Nanobody substitutions against a DUF1844 domain-containing protein

An arginine in the loop at the very end of the target chain lies against the nanobody's framework and CDR2, marking one edge of the site. The rest is an N-terminal strand and a patch of helical residues rich in leucine. The target is a DUF1844 domain-containing protein from Planctomycetota, possibly a single domain of it, and the binder is a 122-residue VHH. All structures here are computed, and every outcome comes from scoring a predicted interface rather than from measurement.

Target sequence: MPATIQAPLDMVESIAAMRLPPKADGYLQNLMDRNNEGDLTEQEREELEALVEISETIALLRSQALDLLGRRP

Starting nanobody: QVQLAESGGGLVQAGGSLRLSCAASGRISDFNALGWFRQAPGKERDFVAGINVKTSATYYADSVKGRFTITRDNYKNTLYLQMDSLKPEDTAVYYCKGSKIDYSEKIVTVVWGQGTLVTVSS

Co-folded model of the target and the binder:
């Protein structure tokens, strides 16, 4: 059966603009650079993995919202 | 509200081709975006291909780029997916999707078809 779903435009636009917050993004970038040089503690490696998962989740949600707006990246 | 209905699915051997159709009960030019998604057994529904209705820009998942082609016919109010060089990994139920933006009511409306099964045998 076909399905019809409605969502507030403001919500879809907000999700389409979602980014990792600047401080978290900066820390993630720092961890990634240092990981490439083998310079992470065990705790920092765990933090890197968590931030990557969050970043990937945000990217997925952003892509879904952009699709609804006709702006697939 | 406009309804979408897929057809053209079936059983095809690897390396083969298949063309899917998505017929709309109204004007497809009224959508902002149209696209195809697919869902393999036990998996989430994944993006396959999409088209921006205003610009005619097309988009493809990396896994199908170069093999699948999305097109539309505004006179027939039909969206198409040409699938070439099919692989067993393409086996899924394929869904047509449209989204409309109502700027005055500030609502996005999403319409899904019921799906058509594509089975690619090795």
């Amino acid at each position: 059966m076909p399905a019809t779903i409605q969502a507030p435009l403001d919500m879809v636009e907000s999700i389409a603009a979602m980014r990792l917050p600047p401080k978290a993004d900066g820390y993630l970038q720092n961890l990634m650079d240092r990981n490439n040089e083998g310079d992470l503690t065990e705790q920092e490696r765990e933090e890197l993995e968590a931030l990557v998962e969050i970043s990937e989740t945000i990217a997925l949600l952003r892509s879904q919202a952009l699709d609804l707006l006709g702006r697939r990246p | 509200q406009v309804q979408l209905a897929e057809s053209g699915g079936g059983l095809v051997q690897a390396g083969g081709s298949l063309r899917l159709s998505c017929a709309a009960s109204g004007r497809i030019s009224d959508f902002n975006a149209l696209g195809w998604f697919r869902q393999a057994p036990g998996k989430e529904r994944d993006f396959v291909a999409g088209i921006n209705v205003k610009t005619s820009a097309t988009y493809y998942a990396d896994s199908v780029k170069g093999r699948f082609t999305i097109t539309r016919d505004n006179y027939k109010n039909t969206l198409y997916l040409q699938m070439d060089s099919l692989k067993p990994e393409d086996t899924a139920v394929y869904y047509c999707k449209g989204s409309k933006i109502d700027y005055s009511e500030k609502i996005v409306t999403v319409v899904w078809g019921q799906g058509t099964l594509v089975t690619v045998s090795s």

Numbering runs sequentially along each chain, not by an antibody scheme. In the starting model, binder K106, V108, V110 and W112 pair backbone to backbone with target L9, A7, I5 and A3, like neighbouring strands of a sheet. CDR3 side chains cover target L9, V12, L68 and L69, while binder F47 and Y59 meet the arginine, R72. Substitutions are always in the binder. Each variant is built on and compared with the baseline, the best design so far.

1. V111S leaves the ranking about where it was. Valine at this CDR3 position only grazes target A3 and T4, and serine does the same, though binder I107 loses its packing on target Q6. A side chain so little involved can apparently turn polar at small cost. The starting design remains the baseline.

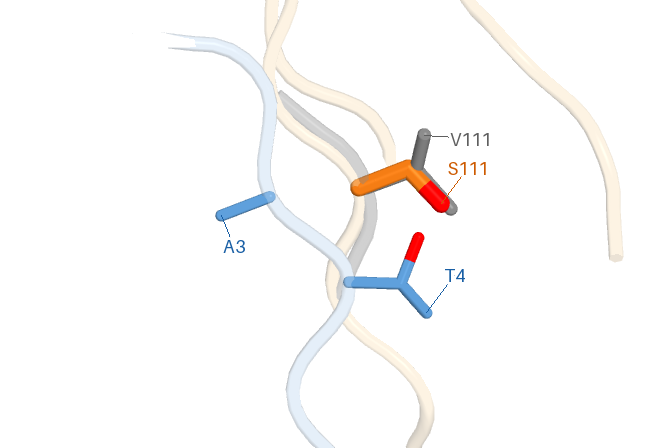
V111S beside target A3 and T4, with the old side chain in gray, the new one in orange and target residues in blue. These views use one predicted model apiece and draw its polar contacts as dashes; the text goes by what most predictions agree on, which may be fewer bonds.

2. Y103R is about level with the baseline by the score. The CDR3 tyrosine packs on target L9, whereas arginine forms a salt bridge with target E13. Binder F47 also moves from target R72 to P73, binder F37 meets target D67, and binder K65 comes near the like-charged R72. Gains and losses seem to cancel, and tyrosine stays.

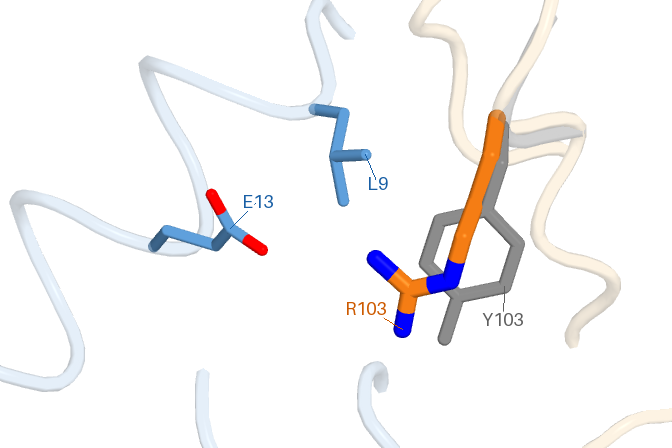
Y103R with target L9 and E13.

3. K97I+I101F is expected to reduce affinity sharply. In the baseline, these CDR3 residues supply a salt bridge from K97 to target D67 and packing from I101 on target L9 and L69. The variant cannot be placed with confidence. Losing the charge or crowding the leucines with a ring could each be responsible, and the pair is dropped.

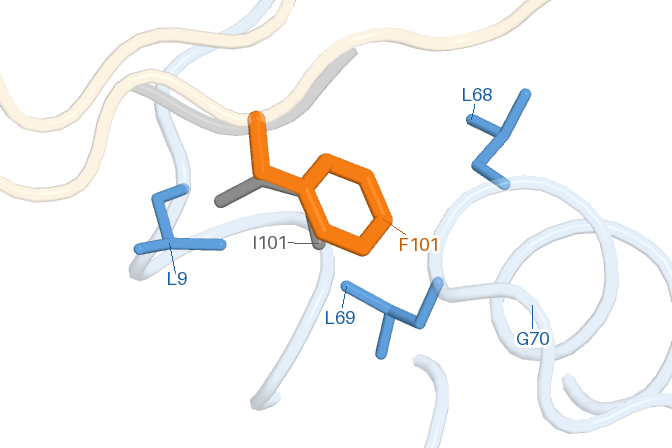
I101F, laid onto the earlier design's pose, with target L9, L68, L69 and G70.

4. V108Q ranks far lower. This CDR3 valine pairs its backbone with target A7 and rests its side chain on target L9 and V12. No reliable binding mode emerges with glutamine, plausibly because a longer, polar side chain is poorly suited to that nonpolar surface. Valine is retained.

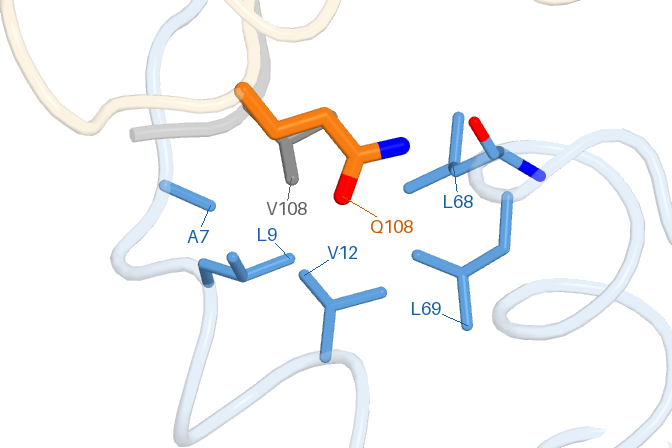
V108Q, superposed on the earlier design's pose, with target A7, L9, V12, L68 and L69.

5. With V108Y, predicted affinity falls steeply. Tyrosine offers plenty of nonpolar surface in place of valine, yet the model finds no dependable arrangement. The likely reading is that the space against target L9 and V12 cannot take a ring while the backbone stays paired with A7. The baseline is unchanged.

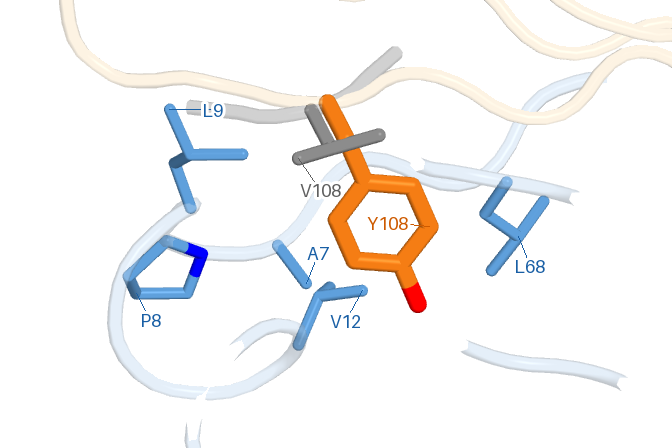
V108Y among target A7, P8, L9, V12 and L68.

6. S99H is inferior by the score. Serine, in CDR3, hydrogen-bonds to the backbone of target L68 and packs against the same residue. The histidine complex is too uncertain to read contacts from. A short hydroxyl can approach a backbone closely, and an imidazole probably cannot fit the same way, so serine stays.

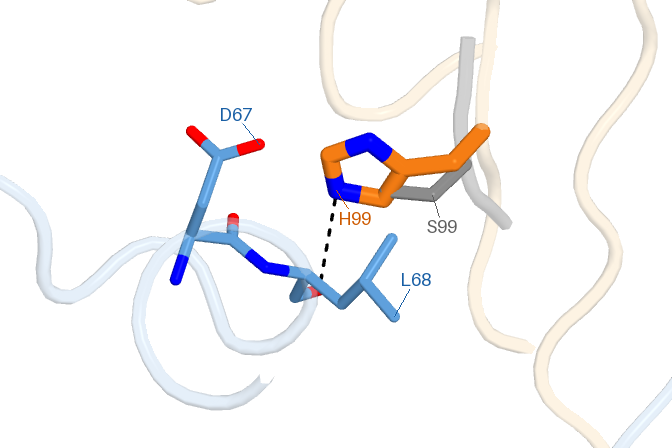
S99H next to target D67 and L68.

7. Y59D+V110Y ranks lower. In CDR2, Y59 lies against target R72, but aspartate only brushes R72 and P73, forming no salt bridge despite the opposite charge. In CDR3, Y110 keeps valine's backbone bond to target I5 and its packing on L68, and adds packing on I5. Loss of the ring at 59 is a plausible cause, though the two effects cannot be separated. Neither is kept.

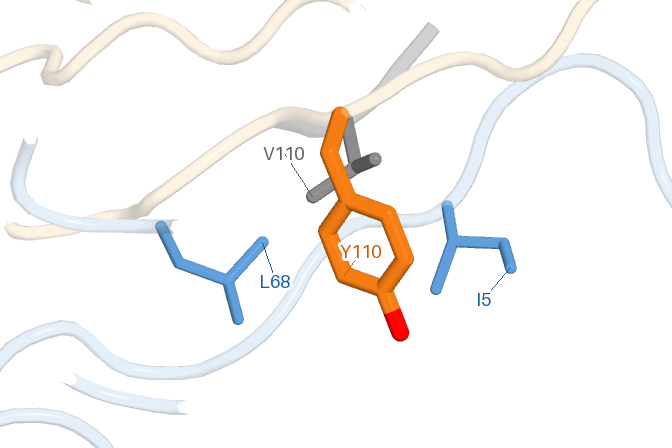
V110Y with target I5 and L68.

8. A33Q makes no appreciable difference to predicted affinity. The CDR1 alanine sits at the fringe of target D67 and G70. Glutamine extends that faint contact to R72 without forming a hydrogen bond, so its extra length appears to add nothing. Alanine remains.

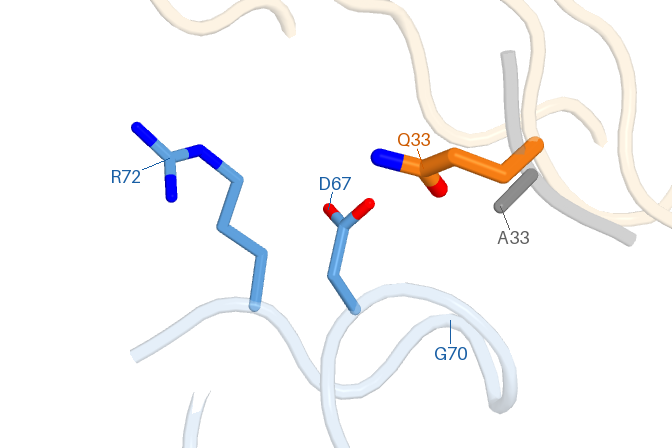
A33Q near target D67, G70 and R72.

9. For S99Y, a large loss of affinity is predicted. The variant has no trustworthy pose to set against serine's hydrogen bond and packing at target L68. Tyrosine has a hydroxyl too, but carries it much farther from the backbone. Together with histidine, it suggests that this position has little room, and it is discarded.

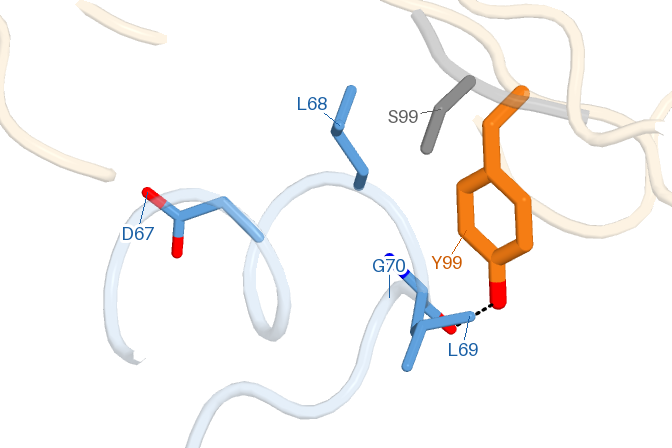
S99Y with target D67, L68, L69 and G70.

10. T109K is expected to enhance affinity. The local contacts do not explain this: the CDR3 threonine hydrogen-bonds to and packs on target Q6, while lysine only skims I5 and Q6, and binder V110 loses its packing on target L68. Elsewhere, binder Y59 gains hydrogen bonds to the backbone of target R72 and P73 and packs on P73. The benefit may come from that small resettling. T109K enters the baseline.

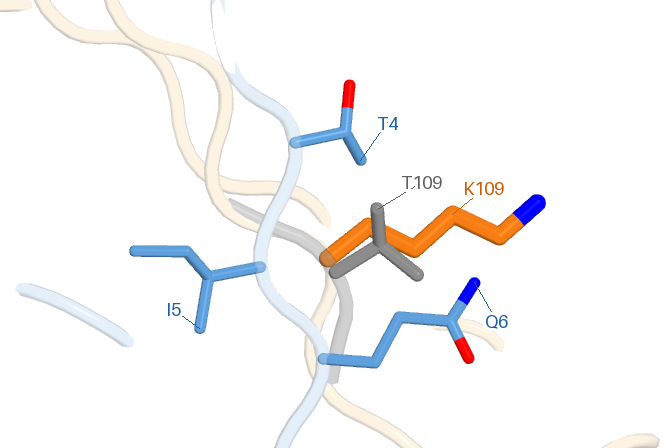
T109K beside target T4, I5 and Q6.

11. With I101V, predicted affinity rises. Valine is shorter than isoleucine by one carbon but still packs on target L9 and L69, and framework W112 of the binder gains packing on target A3. The smaller branched side chain may let CDR3 seat more comfortably against the leucines. The baseline now carries I101V+T109K.

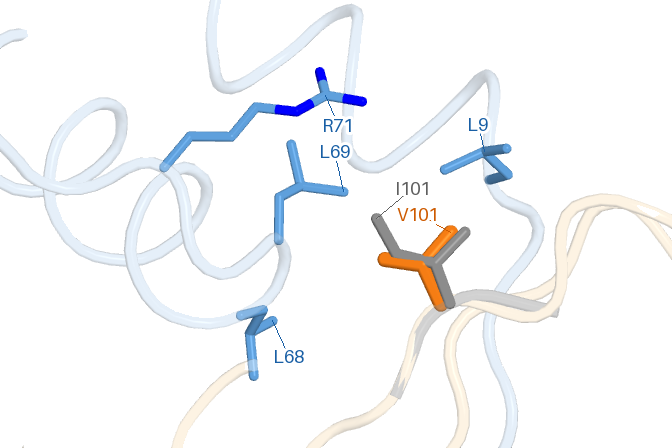
I101V with target L9, L68, L69 and R71.

12. V108A is far inferior by the score. Alanine lacks the branches that valine lays on target L9 and V12, and the prediction no longer settles on a credible complex. With smaller, larger and polar replacements all faring badly, the position appears to need both valine's size and its hydrophobicity. V108 stays.

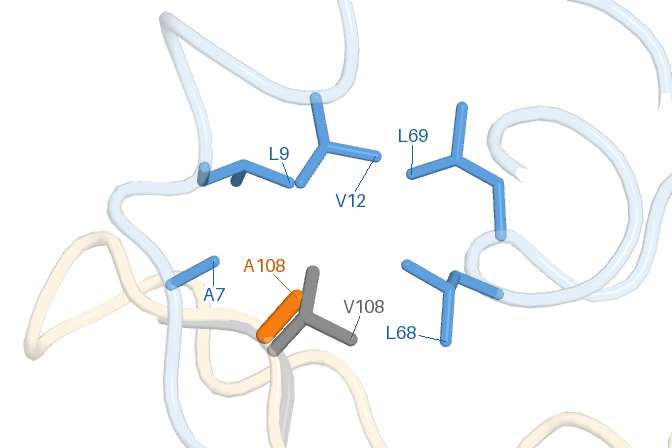
V108A among target A7, L9, V12, L68 and L69.

13. Y103S is expected to reduce affinity. In the current baseline, Y103 packs on target L9 and also hydrogen-bonds to target R71. Serine makes no lasting contact, and binder W112 loses its packing on target A3. Since arginine was tolerated here and found a different partner, reach seems to matter more than simply having a hydroxyl. Tyrosine is kept.

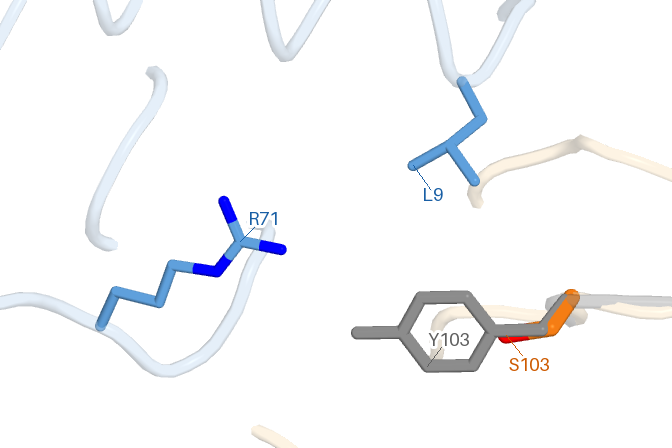
Y103S with target L9 and R71.

14. Y59H+K109Y ranks about even with the baseline. Histidine preserves the packing on target R72 and P73 and the hydrogen bond to the P73 backbone, but not the one to R72. Y109 packs on target Q6, as K109 does in this baseline. Binder Q114 gains contact with target P2 while W112 loses packing on A3. Both replacements look workable, at least together, but neither is adopted.

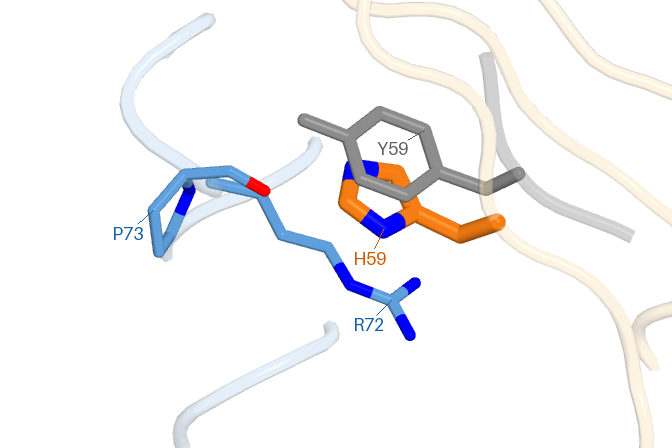
Y59H against target R72 and P73.

15. K97Y+K106P brings a large drop in predicted affinity. K97 by now lies only loosely against target D67 and L68, while K106, also in CDR3, bonds backbone to backbone with target L9. The variant's placement is unresolved. Proline has no amide hydrogen and restricts the backbone, so it could disrupt the strand pairing, but a bulky ring at 97 may also contribute. Both lysines stay.

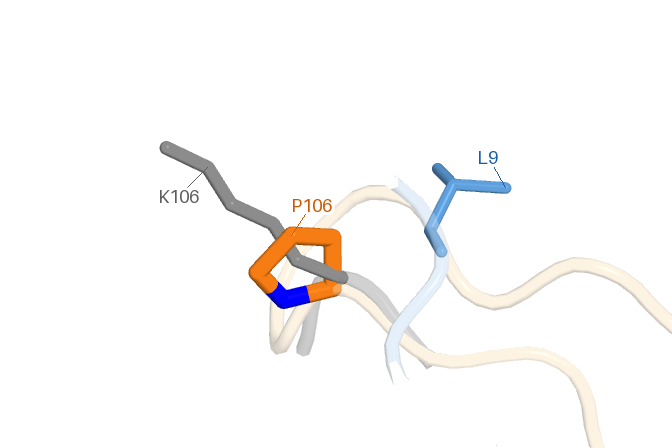
K106P beside target L9.

16. N32D leaves predicted affinity essentially unchanged. The CDR1 asparagine makes glancing contact with target L68, L69 and G70, and aspartate with just L69 and G70. Binder W112 again loses its packing on target A3. The new negative charge finds no partner on this uncharged stretch, and the substitution is not carried forward.

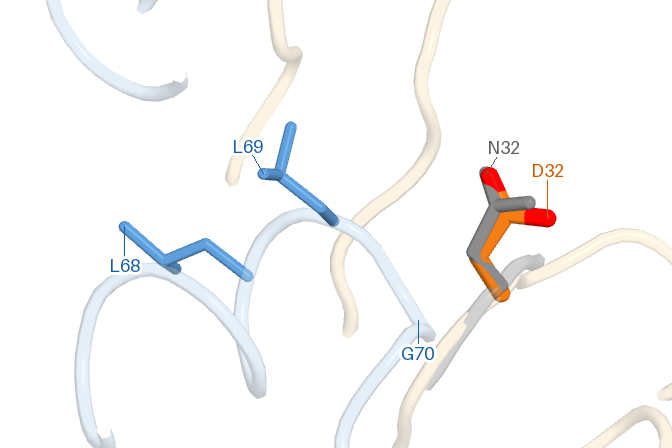
N32D near target L68, L69 and G70.

17. N52A+K109T is superior by the score. In CDR2, alanine gives up asparagine's hydrogen bonds to the backbone of target G70 and R72, keeping only a light touch on G70. Threonine returns to 109 and restores the hydrogen bond to target Q6. Binder Q114 gains packing on target P2, and W112 loses it on A3. Threonine earlier ranked below lysine, so its effect may depend on context, and neither substitution can take the credit alone. Both enter the baseline.

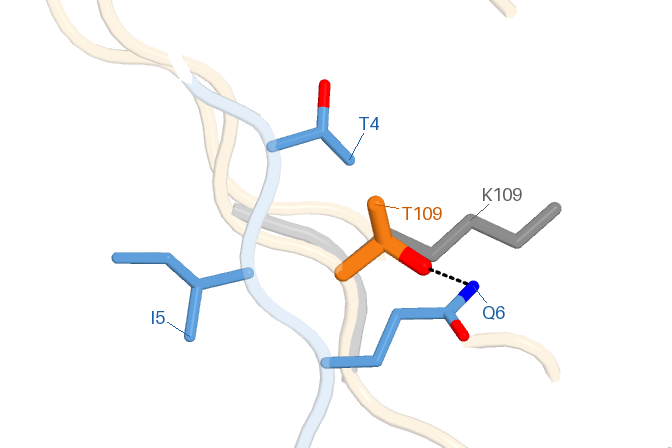
K109T with target T4, I5 and Q6.

18. A33G is comparable to the baseline by the score. Like alanine, glycine stays at the margin of target D67 and G70. Binder A52 now packs on G70 and binder K97 regains its salt bridge with D67, yet these additions bring no clear advantage. Position 33 looks permissive, and alanine is left in place.

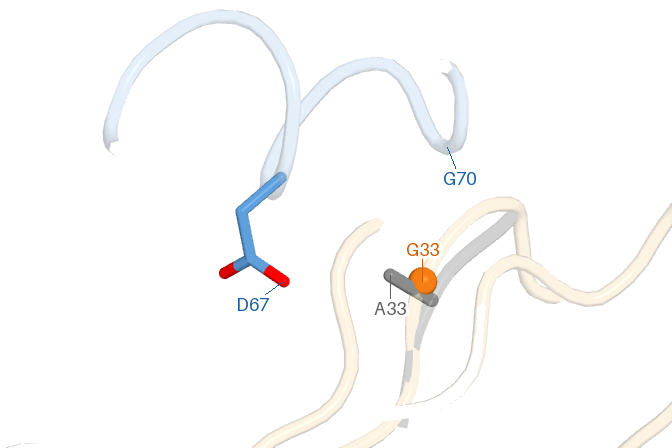
A33G near target D67 and G70.

19. Y103W+I107W ranks lower. W103 still packs on target L9 but lacks tyrosine's hydrogen bond to R71. W107, in the paired CDR3 strand, spreads isoleucine's contact with target Q6 onto A7 and P8, while binder Q114 loses target P2. Broader packing does not compensate, perhaps for the lost bond or for added bulk. The pair is not kept.

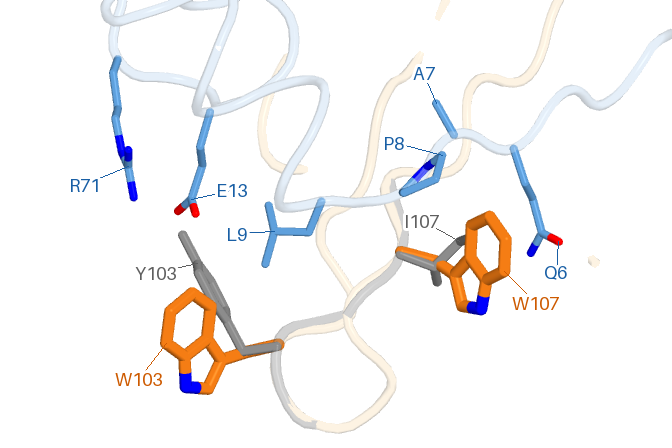
Y103W+I107W with target Q6, A7, P8, L9, E13 and R71.

The best design is the one from variant 17. Because position 109 has returned to threonine, it differs from the start only by N52A+I101V. It ranks far higher than the starting nanobody, and its predicted interface is of moderate confidence.

Final nanobody: QVQLAESGGGLVQAGGSLRLSCAASGRISDFNALGWFRQAPGKERDFVAGIAVKTSATYYADSVKGRFTITRDNYKNTLYLQMDSLKPEDTAVYYCKGSKVDYSEKIVTVVWGQGTLVTVSS

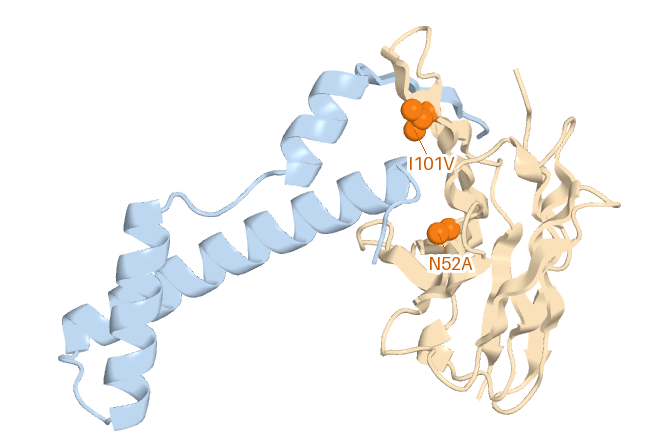
The final complex, with the target in pale blue, the binder in pale orange and the side chains that differ from the start as orange spheres.

The predictions favor a binder that pairs with the target's N-terminal strand through the backbone of positions 106, 108, 110 and 112, and fits compact side chains against the neighbouring leucines. Valine is preferred at binder 108, on target L9 and V12, and outranks isoleucine at 101, on target L9 and L69. Serine suits 99, where it bonds to the backbone of target L68.

Longer side chains are favored toward the edges. Binder 103 needs reach, with tyrosine spanning target L9 and R71 and arginine a tolerated alternative in the starting design. A ring at binder 59 appears to suit target R72 and P73. Threonine at binder 109, bonded to target Q6, together with alanine at 52 is the best combination seen, while 32, 33 and 111 are indifferent to the changes tried.

The modelled results argue against rings at 99, a polar, bulky or truncated side chain at 108, and a short one at 103. Proline at 106, replacement of K97, phenylalanine at 101, aspartate at 59, tyrosine at 110 and tryptophan at 103 or 107 also warrant caution, although each was tried only as part of a pair.